Designing a nanobody against a head tail joining protein

The target, a head tail joining protein: MEKSQFDRYTDGVVKICELKEKKSEFGARISATTKNDLDVIYKLNYQKMSKRVEDIEFAKSESFELTQKIKVRKVKGIKTNNVVLIDGKMHSIKHIDDDGNKNLYLYLQGERELG

The starting nanobody: EVQLVESGGGLVQPGGSLRLSCAASGFTFSYYDMSWVRQAPGKGLEWVSYISWYGNTKNYADSVKGRFTISRDNSKNTLYLQMNSLRAEDTASYYCARLGGPYDPKTVWGQGTLVTVSS

The site spans a helical stretch of the target around Phe26 and Ile30, a strand at Met90 to Ile93, the regions around Leu19 and Asn81, and the chain's end from Gln109 to Gly115. Numbering runs sequentially along each chain, without an antibody scheme. Every structure and outcome here is computed, not measured.

Each candidate makes changes to the template, the best nanobody so far. Changed residues always belong to the binder.

How do Trp53Asp and Asn59Trp together change predicted affinity? In CDR2, Trp53 lies across target Met90 to Ser92 and Gly110 to Arg112, while Asn59 grazes target Arg29.

Result: They probably lower it sharply, and no reliable complex is predicted. A small, charged aspartate likely cannot replace the broad indole ring, though either change could be responsible.

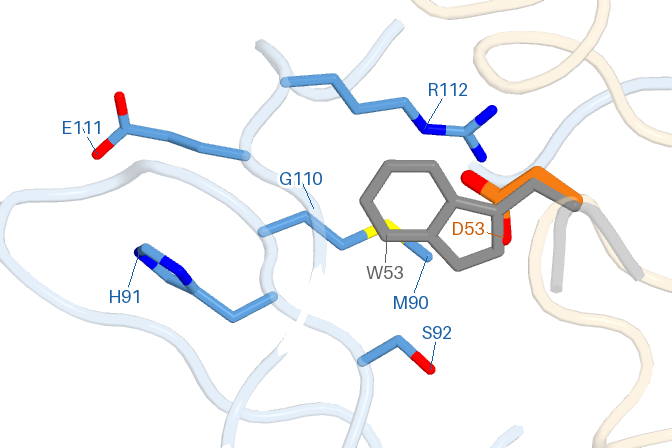
Trp53Asp beside target Met90, His91 and Arg112, with the old side chain gray, the new one orange and the target blue. Each close-up shows one of several predicted models, with close polar atoms joined by dashes; a bond that most other predictions lack is treated as absent in the text.

Is Asp33Asn with Pro102Arg a gain, a loss or neutral? Asp33 in CDR1 forms a salt bridge with target Arg112, and Pro102 in CDR3 rests on target Glu113 to Gly115.

Result: A large predicted loss, with no dependable pose. Removing a negative charge and adding a positive one may both be unfavorable near that arginine.

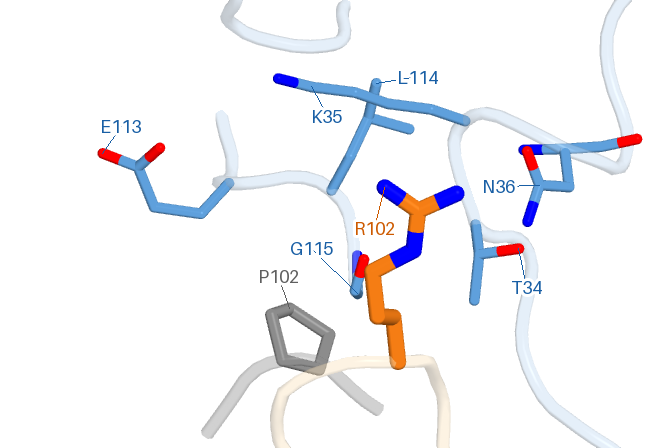
Pro102Arg with target Thr34 to Asn36 and Glu113 to Gly115.

Is Tyr31Trp with Pro102Phe worth synthesizing, judged by predicted affinity? Tyr31 in CDR1 hydrogen-bonds through its backbone to target Arg112, and Pro102 meets the target's last residues.

Result: No, it is predicted to bind far worse, and its placement is uncertain. Tryptophan could keep a backbone bond, so crowding by either larger ring is a plausible cause.

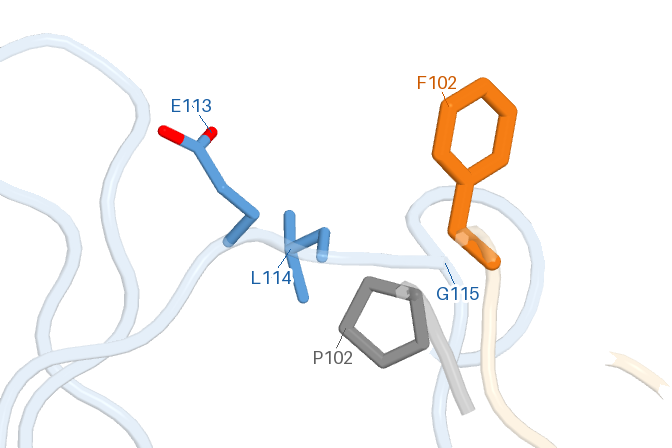
Pro102Phe beside target Glu113, Leu114 and Gly115.

Is Trp53Gln with Thr57Leu predicted to bind less or more avidly than the template? Trp53 covers the patch around target Met90, while Thr57 in CDR2 brushes target Leu19 and Asn81.

Result: Much less avidly, by prediction, with no settled pose. Lost aromatic packing is again the suspect, although the leucine may contribute.

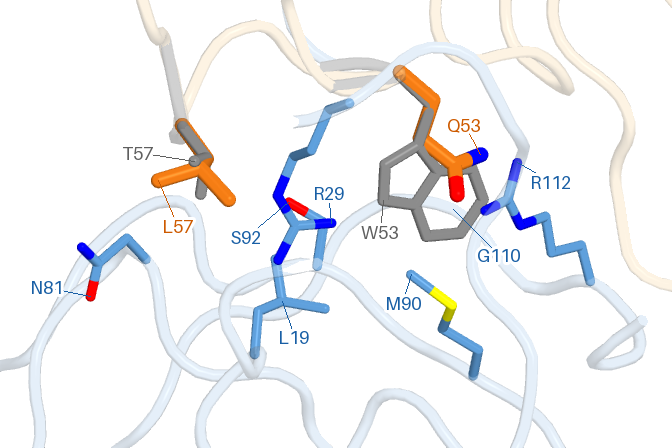
Trp53Gln and Thr57Leu with target Leu19, Asn81, Met90 and Arg112.

Is Tyr50Gly with Asn56Tyr expected to bind worse than the template? In CDR2, Tyr50 leans on target Arg29, and Asn56 hydrogen-bonds to target Ser92 and the backbones of Thr80 and Ile93.

Result: Yes, it is predicted to bind far worse, and no convincing complex emerges. Glycine removes a packing surface, and tyrosine is probably too large for the asparagine's polar niche.

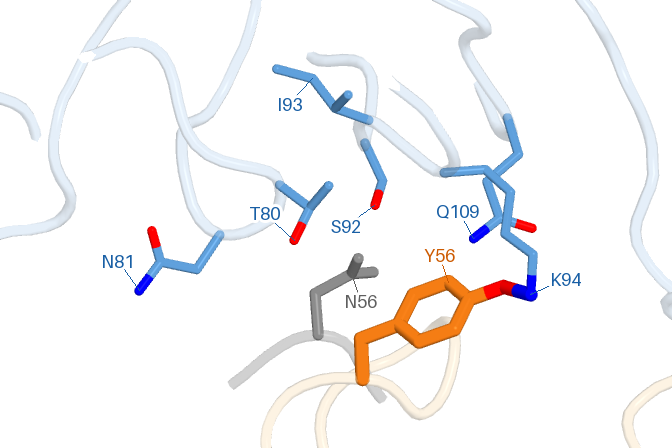
Asn56Tyr among target Thr80, Asn81, Ser92 and Ile93.

How does Thr57Asn change predicted affinity? The threonine makes only glancing contact with target Leu19 and Asn81.

Result: It probably raises it, and this candidate becomes the template. Asn57 hydrogen-bonds to the backbone of target Asn81, and binder Asp33 gains packing against target Ser31. The amide seems to reach a partner that the shorter threonine cannot.

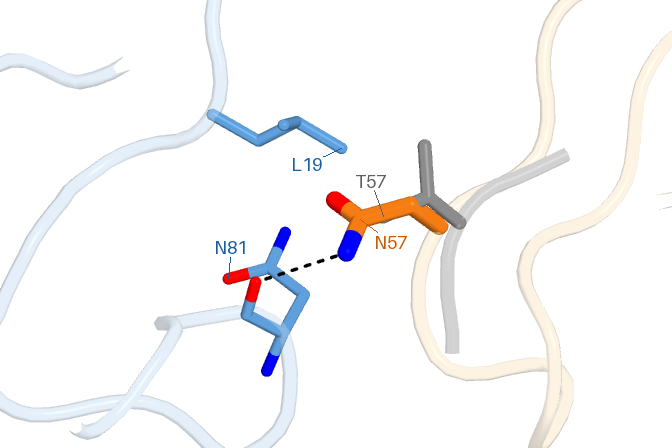
Thr57Asn beside target Leu19 and Asn81.

Is Asn56Ser a gain, a loss or neutral? Asn56 links the target's Thr80 loop to its strand at Ser92 and Ile93.

Result: A large computed loss, leaving no trustworthy pose. Serine is polar too, but probably too short to span the amide's hydrogen-bond partners.

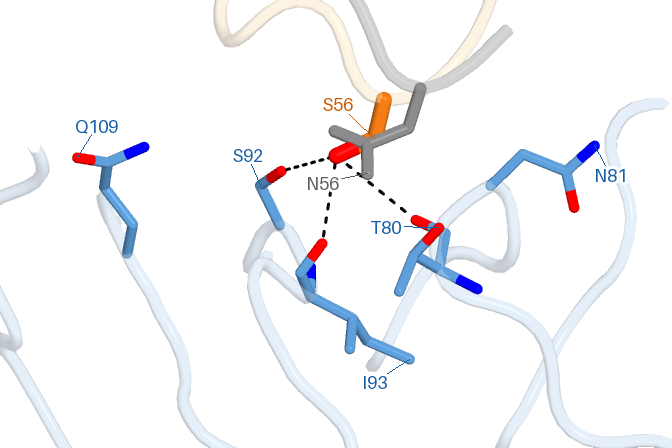
Asn56Ser among target Thr80, Asn81, Ser92 and Ile93.

Is Asn57Tyr with Tyr103Phe worth making, going by computed affinity? Asn57 bonds to target Asn81, while Tyr103 in CDR3 lies against target Arg112 and Glu113, bonding to the latter's backbone.

Result: No, it is predicted to bind worse. Tyr57 touches target Arg29 and Asn81 and hydrogen-bonds to the arginine, while Phe103 keeps only packing with target Glu113. Both old bonds to the backbone vanish, as does binder Asn56's bond to target Ile93, which may outweigh the new contacts.

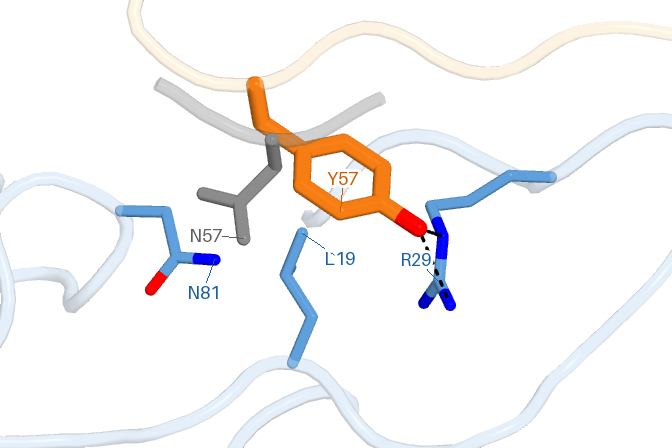
Asn57Tyr beside target Leu19, Arg29 and Asn81.

Is Asp33Leu with Ser35Tyr expected to bind less or more avidly? Asp33 pairs with target Arg112 and hydrogen-bonds to target Ser31, while Ser35 in CDR1 has no lasting contact.

Result: Far less avidly, as modelled, with no clear docking. Leucine cannot form the salt bridge, and tyrosine may add crowding.

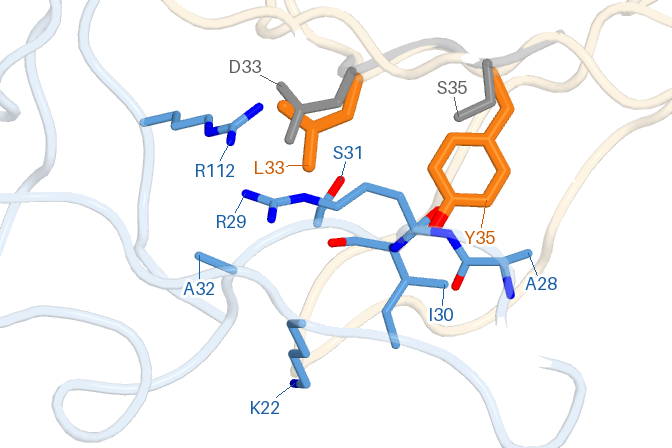
Asp33Leu and Ser35Tyr with target Ala28 to Ala32 and Arg112.

Is Ser35Asp predicted to bind worse than the template? The serine has no steady partner on the target.

Result: No, it is expected to bind about the same, and the template stays. Asp35 only skims target Ala28 and Arg29, apparently without forming a useful charge pair.

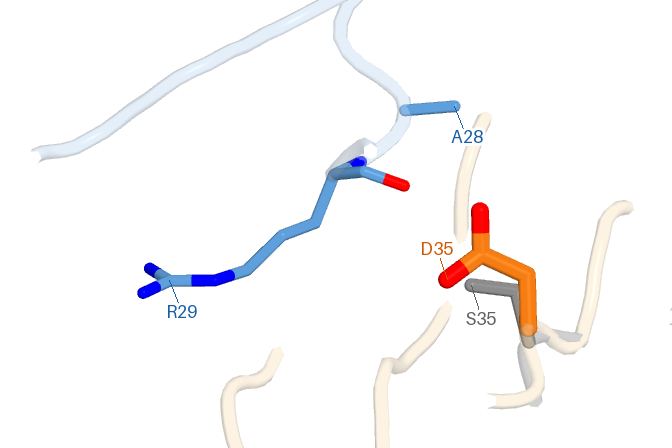
Ser35Asp near target Ala28 and Arg29.

How do Asn57Thr and Pro102Leu change modelled affinity? Asn57 bonds to the backbone of target Asn81, and Pro102 rests on target Glu113 and Leu114.

Result: They probably lower it greatly, and the pose is unresolved. Threonine undoes the earlier gain, but the starting design docks with it, so leucine's bulk likely adds to the damage.

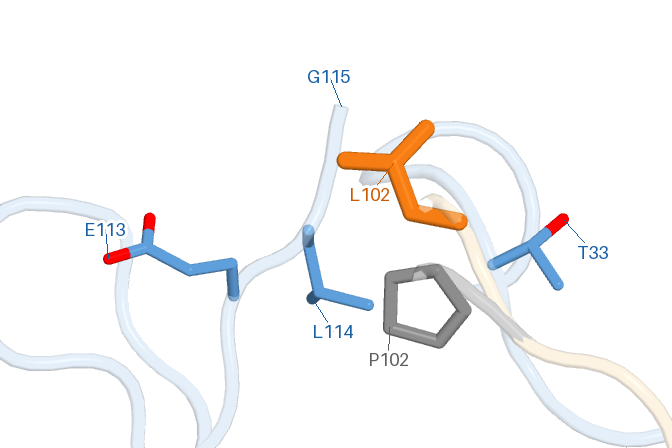
Pro102Leu with target Thr33 and Glu113 to Gly115.

Is Pro102Gly with Tyr103Asn a gain, a loss or neutral? Both old residues press against the target around Glu113, and Tyr103 bonds to its backbone.

Result: A predicted gain, and both changes carry forward. Gly102 hardly reaches target Glu113, and Asn103 makes no stable contact, so local contacts do not explain it. Elsewhere, binder Val37 meets target Phe26, binder Tyr50 meets target Leu19, and binder Asp33 shifts its hydrogen bond from target Ser31 to Thr33. A more flexible CDR3 may let the nanobody settle differently.

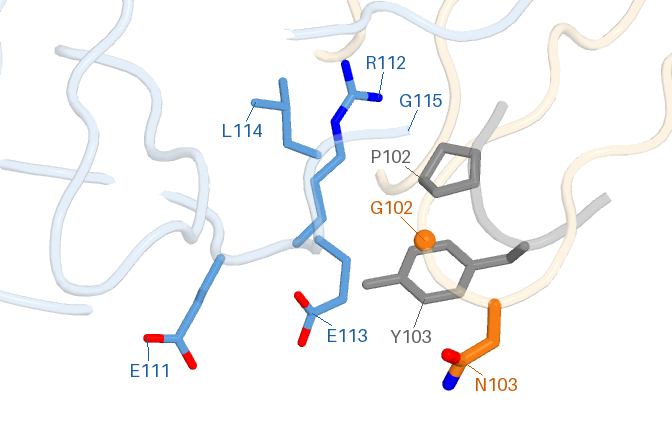
Pro102Gly and Tyr103Asn beside target Glu111 to Gly115.

Is Trp53Tyr with Tyr54Leu worth synthesizing? Trp53 spans the target's Met90 and Gly110 segments, and neighboring Tyr54 touches target Ser92, Gln109 and Gly110.

Result: No, it is expected to bind much worse, and no credible complex appears. This patch may need both large rings, though the two changes cannot be separated.

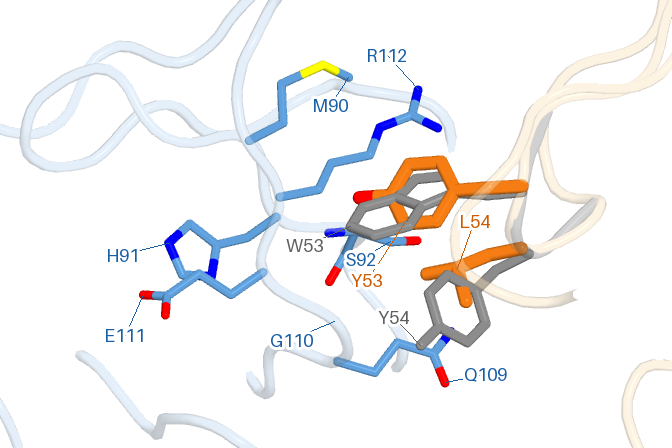
Trp53Tyr and Tyr54Leu with target Met90 to Ser92 and Gln109 to Arg112.

Is Tyr50Gln predicted to bind less or more avidly? In the current template, Tyr50 sits against target Leu19.

Result: Far less avidly, by prediction, with no reliable placement. Together with the earlier glycine candidate, this suggests that the ring supplies packing that smaller side chains cannot.

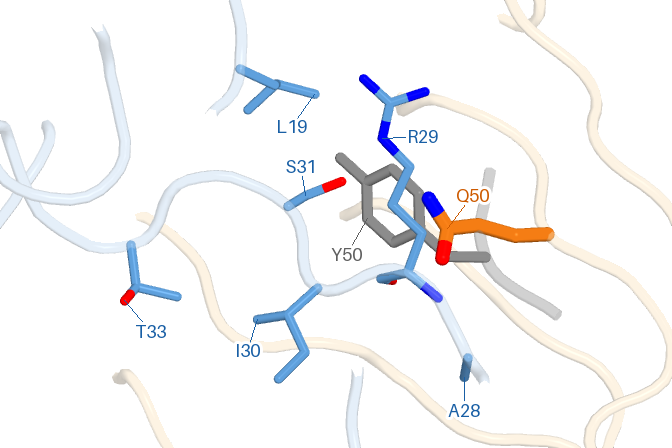
Tyr50Gln with target Leu19, Ala28 to Ser31, and Thr33.

Is Asn59Phe with Gly101Lys expected to bind worse than the template? Asn59 now grazes target Glu21, and Gly101 in CDR3 grazes target Ala32.

Result: No, it is predicted to bind better, and it becomes the template. Phe59 lies along target Leu19, Lys20 and Glu21. Lys101 lightly touches target Ala32 and Arg112 to Gly115, and binder Gly102 gains a backbone-to-backbone hydrogen bond with target Glu113. Added packing and a better seated CDR3 may both help, but neither change is tested alone.

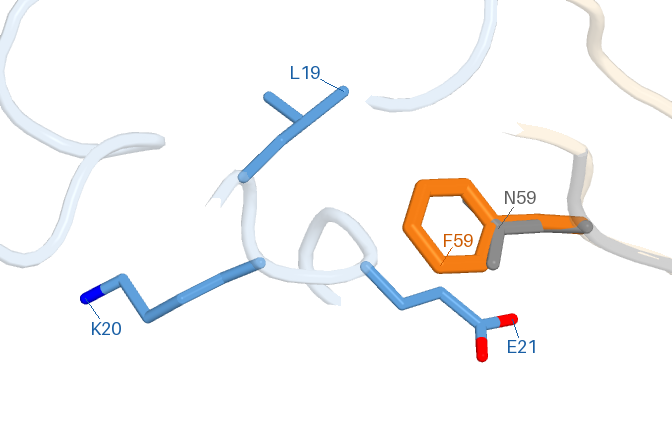
Asn59Phe beside target Leu19, Lys20 and Glu21.

How do Asp33Leu and Ser35Asn change computed affinity? Asp33 engages target Arg112 and Thr33, while Ser35 just reaches target Arg29.

Result: They probably lower it steeply, leaving the pose undefined. Since aspartate is tolerated at binder position 35, the lost salt bridge and hydrogen bond are the likelier cause.

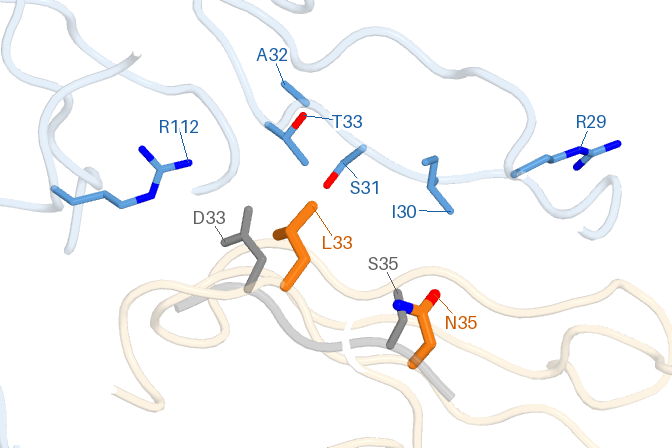
Asp33Leu and Ser35Asn with target Arg29 to Thr33 and Arg112.

Is Asp33Ser with Leu99Ile a gain, a loss or neutral? Asp33 holds the same partners, and Leu99 in CDR3 rests against target Ile30.

Result: A large predicted loss, without a dependable complex. Every candidate that removes Asp33's charge fares badly, which points to the salt bridge, though isoleucine's different branching could also matter.

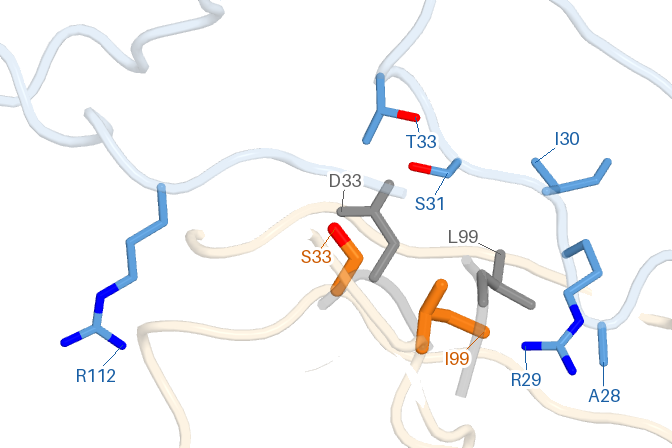
Leu99Ile and Asp33Ser with target Ile30, Thr33 and Arg112.

The best design overall carries Thr57Asn, Asn59Phe, Gly101Lys, Pro102Gly and Tyr103Asn. It is predicted to bind far better than the starting nanobody, with a confidently modelled interface.

Its sequence: EVQLVESGGGLVQPGGSLRLSCAASGFTFSYYDMSWVRQAPGKGLEWVSYISWYGNNKFYADSVKGRFTISRDNSKNTLYLQMNSLRAEDTASYYCARLGKGNDPKTVWGQGTLVTVSS

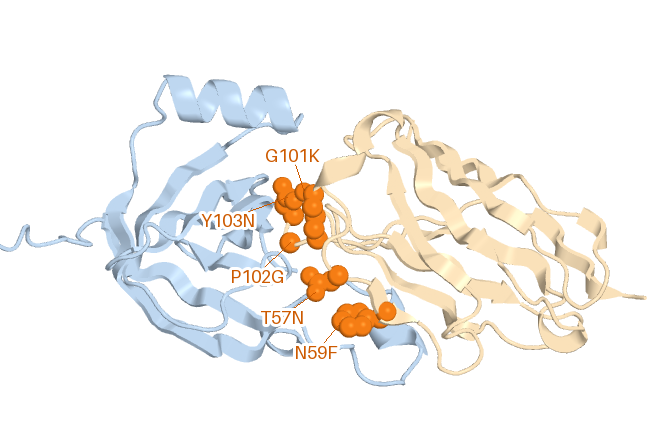
The final complex, with the target pale blue, the binder pale orange and the changed side chains as orange spheres.

The predictions favor a binder with large aromatics in CDR2: Trp53 and Tyr54 over the target's Ser92 and Gly110 region, and Tyr50 and Phe59 against target Leu19. They favor asparagines at binder positions 56 and 57 to reach the target's backbone, and a negative Asp33 facing target Arg112. Hydrophobic binder residues cover the helical stretch, with Val37, Leu45 and Trp47 on target Phe26, and Leu99 and Trp109 on target Ile30. In CDR3, a small Gly102 pairs its backbone with target Glu113 and Leu114.

Single changes argue against shortening binder Asn56 or removing the ring of Tyr50. Paired changes argue, less directly, against shrinking Trp53, neutralizing Asp33 or placing a bulky side chain at binder position 102.